Q: A phenylalanine sits on a strand of the target, a helix-turn-helix transcriptional regulator from Pseudomonadota, with leucines nearby. The target sequence is: MSDQTEIHDDDKRVRELADRLGFITENDFQLLADATPLTVREWRKRGSGPKYVRLGKRYFYPMTAVREFMESIVHERQANFRGAALL

The starting minibinder is: SEDGQSREENLRIARRFADNAARLVISEHAKGASKAELRRLREDVVLVRPEPGSPAAKSVAAQLSRADDSEAGPNGRKLAKALADIVMSSLRQ

Predicted starting complex, target first:
């Protein structure tokens, strides 16, 4: 148990704010998409992932953009990534 | 930059973030949120601002500290503008 709680507390506050505003943090999007940070970065570079915004050092994704992205995967690939459907 | 999304699209999404924060402030005030609760919300928005210590961060922090949040109506709109300025300044990097 060597984690620094000050950084963790800020991340929790930011995640809670994002949720209330209809946005998903980078960490939450990675979990939802079951994707590594490198994969998500490549999606941003190629413009193939959800629309996003960078604010300071953090990336945020509108929930509607994430829904649109997940829907595009299902239609294109017939993927069974059921957890990607946002409600 | 290494991002494939245009600056114009980034600005649109940043404005959406700021607008939603402003609507949250108005909604919380209408629900009876205290001044302390509204100050906490403002402080949380500061956590997403530009790199601490930068000239942009200092300018935005000064604007935010001068924002009047004693009333949510017209002052809620002033807070929303200050929050929008915080968000938009982070995109000038």
């Amino acid at each position: 148990m060597s984690d620094q709680t000050e950084i963790h507390d800020d991340d929790k506050r930011v995640r809670e704010l994002a949720d209330r505003l209809g946005f998903i943090t980078e960490n939450d999007f990675q979990l939802l998409a079951d994707a590594t940070p490198l994969t998500v970065r490549e999606w941003r570079k190629r413009g193939s992932g959800p629309k996003y915004v960078r604010l300071g050092k953090r990336y945020f994704y509108p929930m509607t953009a994430v829904r649109e992205f997940m829907e595009s995967i299902v239609h294109e690939r017939q993927a069974n990534f059921r957890g990607a459907a946002l409600l | 930059s290494e991002d494939g999304q245009s600056r114009e699209e980034n600005l649109r999404i940043a404005r959406r973030f700021a607008d939603n924060a402003a609507r949250l402030v108005i909604s919380e005030h209408a629900k009876g949120a205290s001044k302390a609760e509204l100050r906490r919300l403002r402080e949380d928005v500061v956590l997403v601002r530009p790199e601490p210590g930068s000239p942009a961060a200092k300018s935005v922090a000064a604007q935010l500290s001068r924002a009047d949040d004693s009333e949510a109506g017209p002052n809620g709109r002033k807070l929303a503008k200050a929050l929008a300025d915080i968000v938009m300044s982070s995109l000038r990097q």

How does it sit?

A: Its first helix lies against target Leu21, Phe23 and Leu55, and its second against target Arg13, Val14 and Leu17. All structures and binding changes here are computational predictions, not observations.

Q: The first trial gives the binder alanine in place of Arg16 and leucine in place of Phe17. What happens?

A: The calculation strongly disfavors the pair, and no reliable pose emerges. Arg16 originally touches target Phe23 and hydrogen-bonds to Thr64, while Phe17 nestles among target Leu21, Phe23, Leu55 and Phe60. Either loss could be responsible.

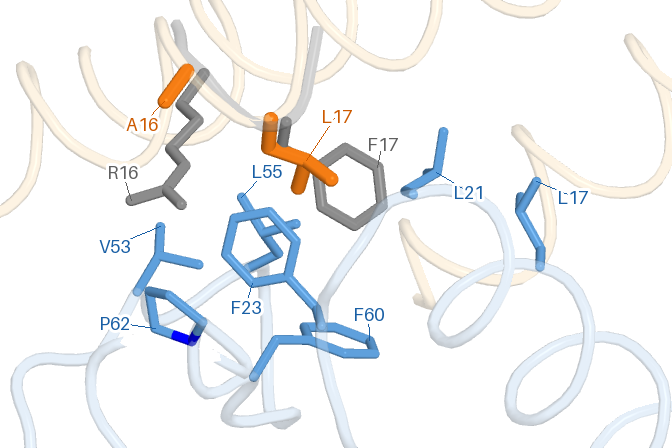
Binder Leu17 and Ala16 near target Leu21, Phe23 and Leu55, with old side chains gray, new ones orange and target residues blue. Dashes in these pictures mark polar contacts in a single prediction; the discussion ignores those that don't recur across predictions.

Q: What about asparagine in place of Gln5 and phenylalanine in place of Pro50?

A: Predicted binding is stronger, making this the running best. Loop residue Asn5 gives up target Lys51 but adds a backbone hydrogen bond to Tyr52, possibly steadying the loop. Phe50, like the proline, only grazes the target. Neither substitution can be credited alone.

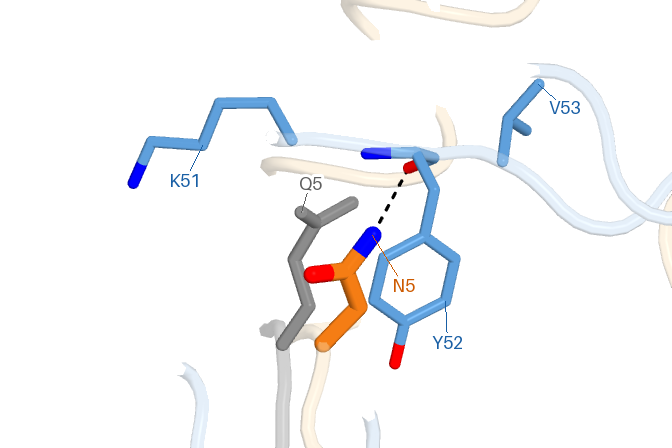
Asparagine in place of Gln5, beside target Lys51, Tyr52 and Val53.

Q: Building on that, asparagine in place of Arg16 and isoleucine in place of Leu24?

A: The modelled interface deteriorates sharply. On the first helix, Asn16 hardly reaches target Phe23, and Ile24 keeps target Leu21 but loses Arg20. Thinner packing at both positions may explain it.

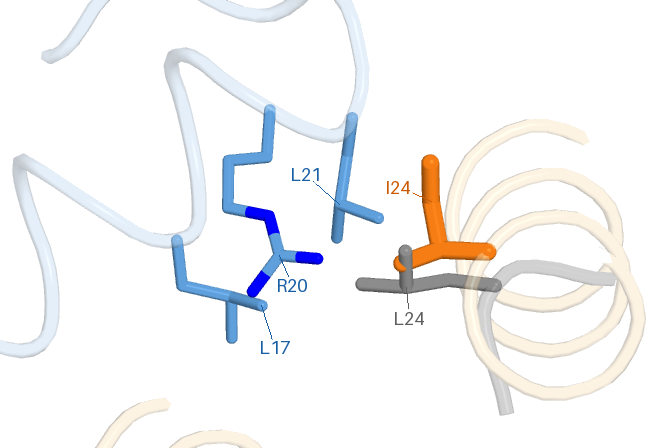
Isoleucine in place of Leu24, near target Leu17, Arg20 and Leu21.

Q: On the second helix, glutamate in place of Asp44 and leucine in place of Val48?

A: This is expected to reduce affinity greatly. Glu44 keeps the salt bridge to target Arg13 but loses the packing against Arg13 and Leu17. Leu48 trades target Leu55 for Val14 and Leu17, and binder Phe17 loses target Phe60. The longer side chains may disturb a close fit.

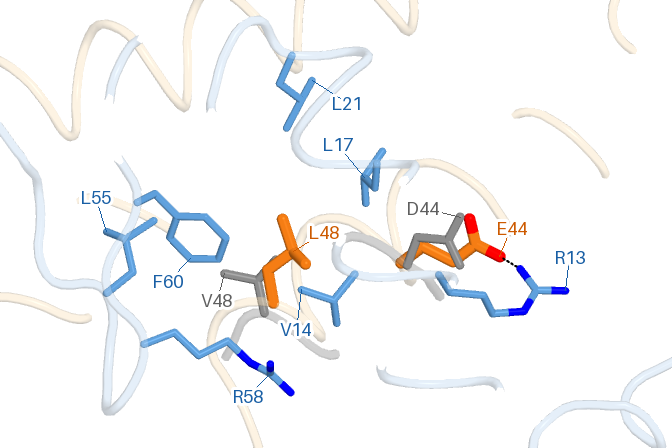
Binder Leu48 and Glu44, with target Arg13, Val14, Leu17 and Phe60.

Q: And aspartate in place of Glu51?

A: Predicted binding is far weaker, with no dependable pose. Glu51, in a loop, rests against target Lys57. Aspartate keeps the charge but is a carbon shorter, so reach may matter.

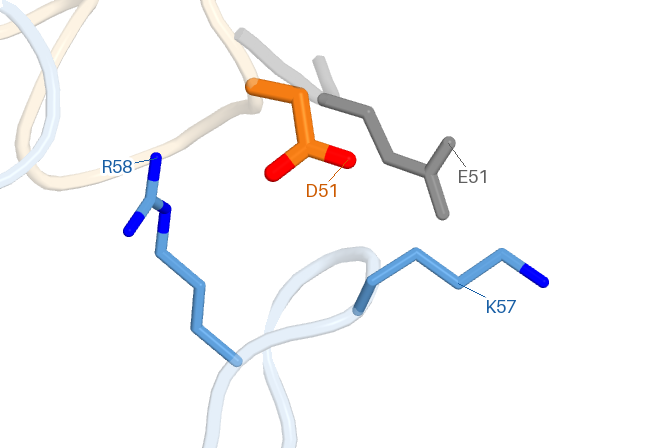
Aspartate in place of Glu51, overlaid on the earlier pose near target Lys57 and Arg58.

Q: Serine in place of Arg40, with valine in place of Glu51?

A: The pair is predicted to impair binding severely, and the pose shifts. Ser40 removes a positive charge near target Arg13, but neither new residue holds a lasting contact. Losing the touch on target Lys57 may outweigh any relief from repulsion.

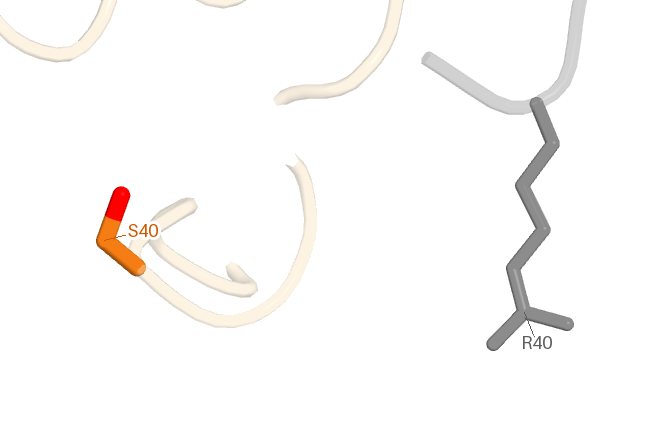
Serine in place of Arg40, with the old binder overlaid on the new pose.

Q: What does isoleucine in place of Arg16 do?

A: The modelled interface improves, and Ile16 joins the running best. It lies against target Phe23 as arginine did, and a compact hydrocarbon plausibly suits that ring better. Binder Asp3 and Asn10 gain hydrogen bonds to target Tyr52 and the Arg54 backbone, though binder Glu9 and Ser90 lose contacts.

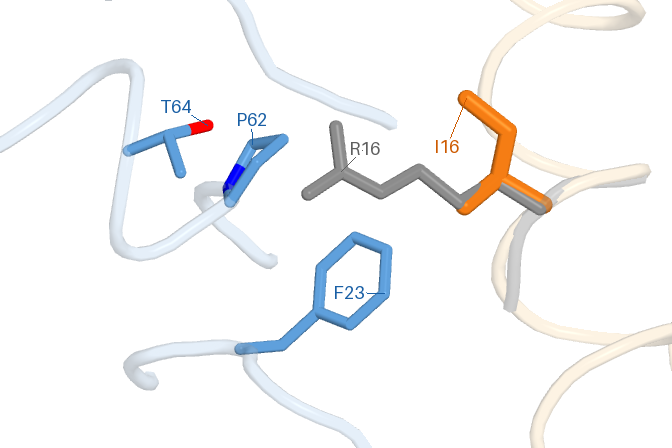
Isoleucine in place of Arg16, beside target Phe23, Pro62 and Thr64.

Q: Glycine in place of Ala61?

A: Predicted binding is essentially unchanged, so alanine stays. Neither residue at this third-helix position makes steady contact with the target.

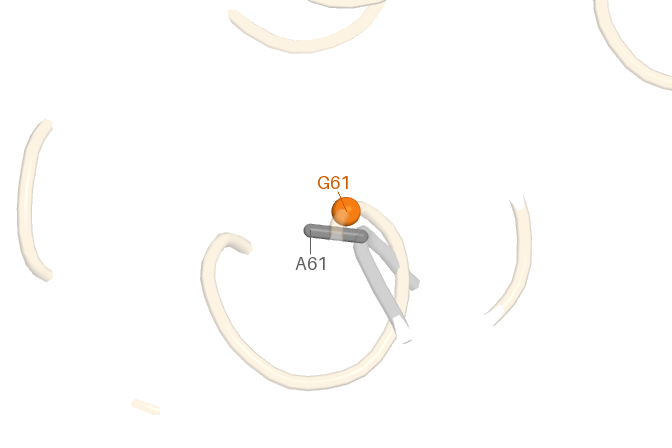
Glycine in place of Ala61, with no target residue close enough to draw.

Q: How about glutamate in place of Asp3 and isoleucine in place of Phe17?

A: They are heavily disfavored by the calculation, leaving no trustworthy pose. Asp3 hydrogen-bonds to target Tyr52 in the running best. Isoleucine may be unable to fill the phenyl ring's space among the target leucines, although the loop substitution could also contribute.

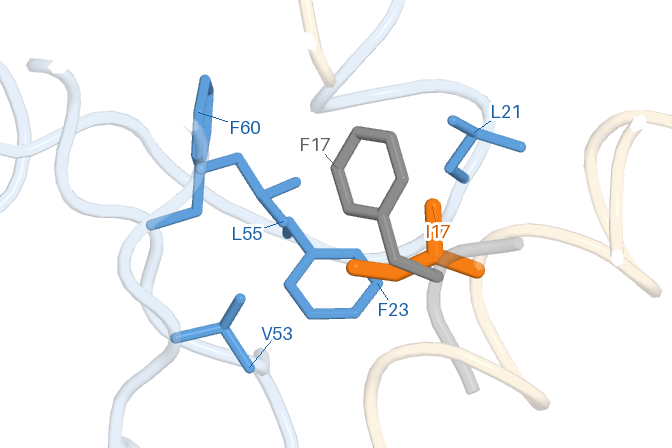
Isoleucine in place of Phe17, among target Leu21, Phe23, Leu55 and Phe60.

Q: Glycine in place of Leu47?

A: A large drop in affinity is expected. Leu47 lies against target Asp10 and Arg13, and its backbone hydrogen-bonds to Arg58; glycine merely brushes Arg58. Removing the side chain probably leaves a gap and may loosen the second helix.

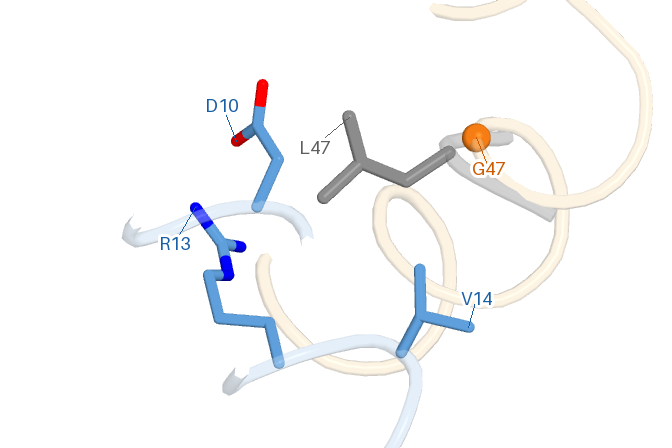
Glycine in place of Leu47, opposite target Asp10, Arg13 and Val14.

Q: Glutamine in place of Ala14 and phenylalanine in place of Leu24?

A: The calculation shows no clear preference, and neither is kept. Gln14 packs against target Leu55, which alanine only skims, and Phe24 retains target Arg20 and Leu21. Binder Glu28 loses its salt bridge to target Arg20, so gains and losses may cancel.

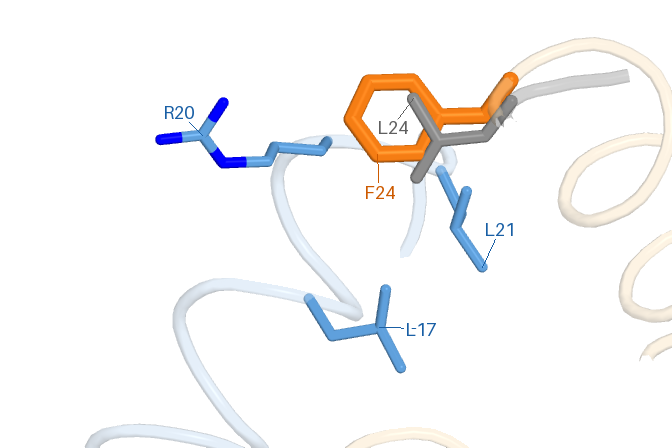
Phenylalanine in place of Leu24, near target Leu17, Arg20 and Leu21.

Q: Glutamate in place of Asp44, now with methionine in place of Arg49?

A: The modelled interface deteriorates badly. Met49 touches target Leu55 as arginine did. Glu44 again keeps its salt bridge while losing the packing against target Arg13 and Leu17. That repetition casts suspicion on glutamate, without isolating it.

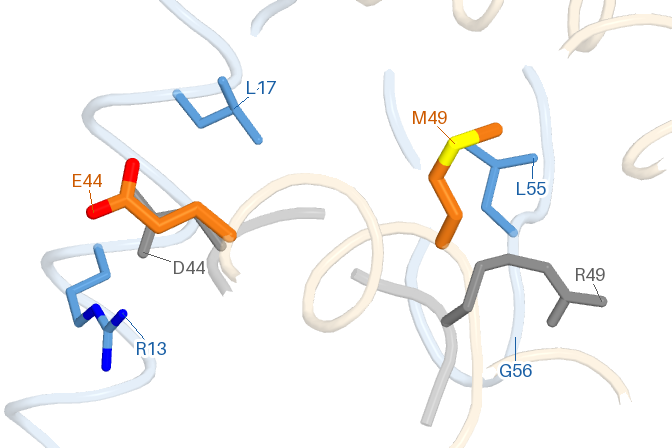
Binder Glu44 and Met49, with target Arg13, Leu17, Leu55 and Gly56.

Q: Tryptophan in place of Glu2 and leucine in place of Ile13?

A: Expected affinity stays about level, and the running best stands. Trp2 finds no stable partner where glutamate had only glancing contacts. Leu13 loses target Phe23 but keeps Lys51, Tyr52 and Val53, apparently enough here.

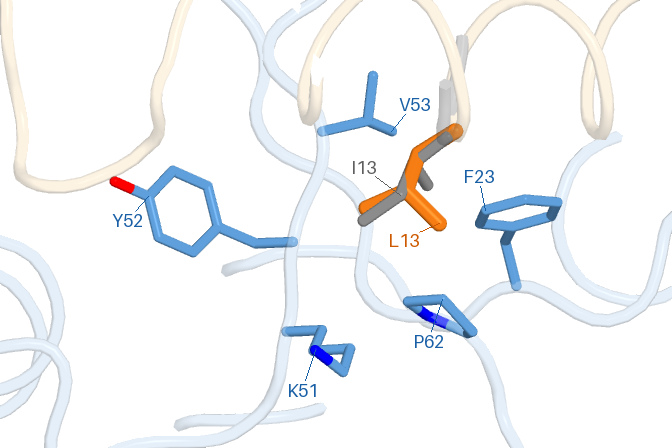
Leucine in place of Ile13, near target Phe23, Lys51, Tyr52 and Val53.

Q: Leucine in place of Arg40 and tyrosine in place of Val87?

A: Predicted binding is weaker. Leu40 removes the like charge beside target Arg13 but also most of the packing there. Tyr87, on the fourth helix, still touches target Leu55, and binder Leu47 loses its hydrogen bond to target Arg58. The lost contacts may cost more than the repulsion did.

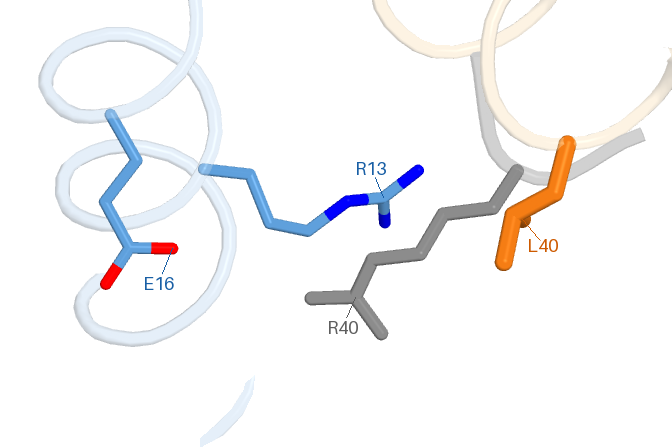
Leucine in place of Arg40, near target Arg13 and Glu16.

Q: Arginine in place of Asn20, with methionine in place of Arg49?

A: This is predicted to improve binding, and both enter the running best. Binder Arg20 preserves the hydrogen bond to target Leu21's backbone and extends onto Phe23, which binder Ile16 now leaves. Met49 keeps target Leu55 and adds a backbone hydrogen bond to Gly56. Their separate effects are unknown, but methionine is evidently tolerated, pointing further toward Glu44 in the earlier pairing.

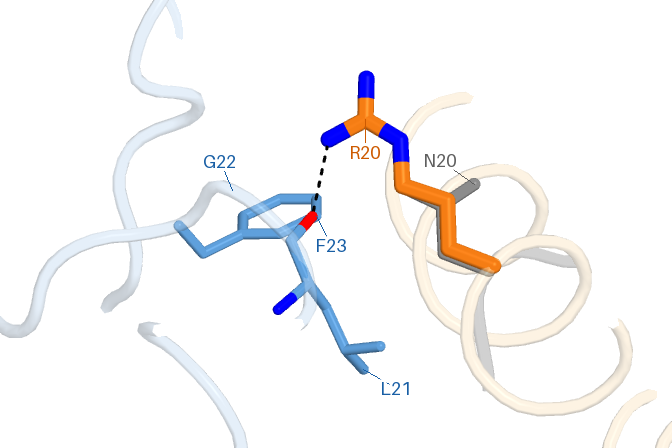
Arginine in place of Asn20, beside target Leu21, Gly22 and Phe23.

Q: Histidine in place of Phe17?

A: The calculation strongly disfavors it and settles on no convincing pose. Binder Phe17 is now surrounded by target Leu17, Leu21, Phe23 and Leu55. A smaller, polar ring probably suits that greasy patch poorly, and here no second substitution shares the blame.

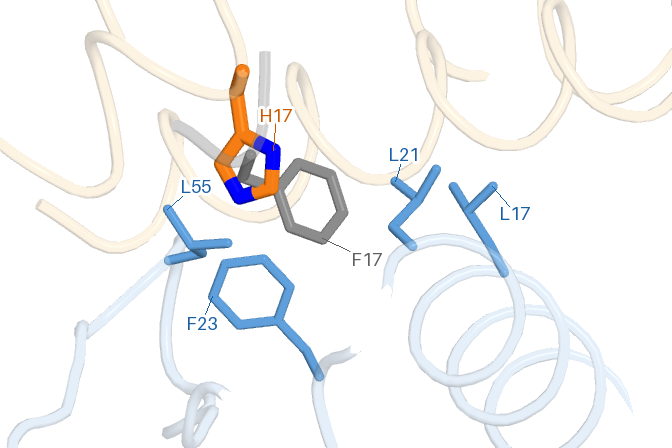
Histidine in place of Phe17, overlaid on the earlier pose among target Leu17, Leu21, Phe23 and Leu55.

Q: Glycine in place of Ser1 and glutamine in place of Phe50?

A: Predicted binding is much weaker. Position 1 has no steady contact either way, and Gln50 loses only a faint touch on target Gly56, so direct contacts explain little. Binder Gly4 does lose hydrogen bonds to target Arg44 and Tyr52, suggesting an indirect effect on the opening loop.

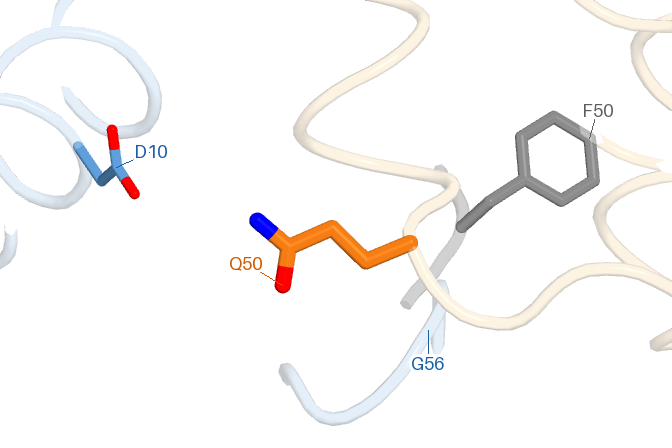
Glutamine in place of Phe50, near target Asp10 and Gly56.

Q: Which design comes out best overall?

A: The one carrying Asn5, Ile16, Arg20, Met49 and Phe50. Its modelled interface is confident, and its predicted binding is far stronger than the starting design's. Its sequence is: SEDGNSREENLRIARIFADRAARLVISEHAKGASKAELRRLREDVVLVMFEPGSPAAKSVAAQLSRADDSEAGPNGRKLAKALADIVMSSLRQ

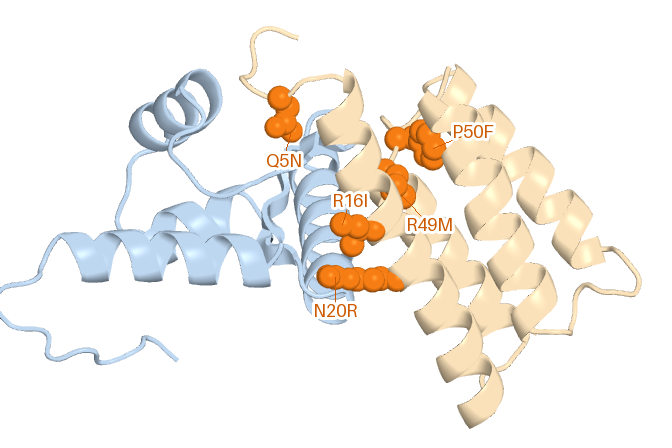
The whole final complex, target pale blue and binder pale orange, with side chains that differ from the start as orange spheres.

Q: What does this target want from a binder?

A: The predictions favor a large nonpolar ring at binder position 17, against the target's leucines and Phe23, with hydrophobic support at 13 and 24. On the second helix they favor Leu47 against target Asp10, Arg13 and Val14, with Val48 alongside. Acid length appears important: aspartate at 44 for target Arg13, but glutamate at 51 for target Lys57.

They also favor isoleucine at 16 and, as pairs, Asn5 with Phe50 and Arg20 with Met49, both of which add backbone hydrogen bonds. They argue against shrinking position 17 or making it polar, stripping Leu47, or shortening Glu51. Less certainly, they discourage lengthening Asp44 or replacing binder Arg40 merely because it faces another arginine.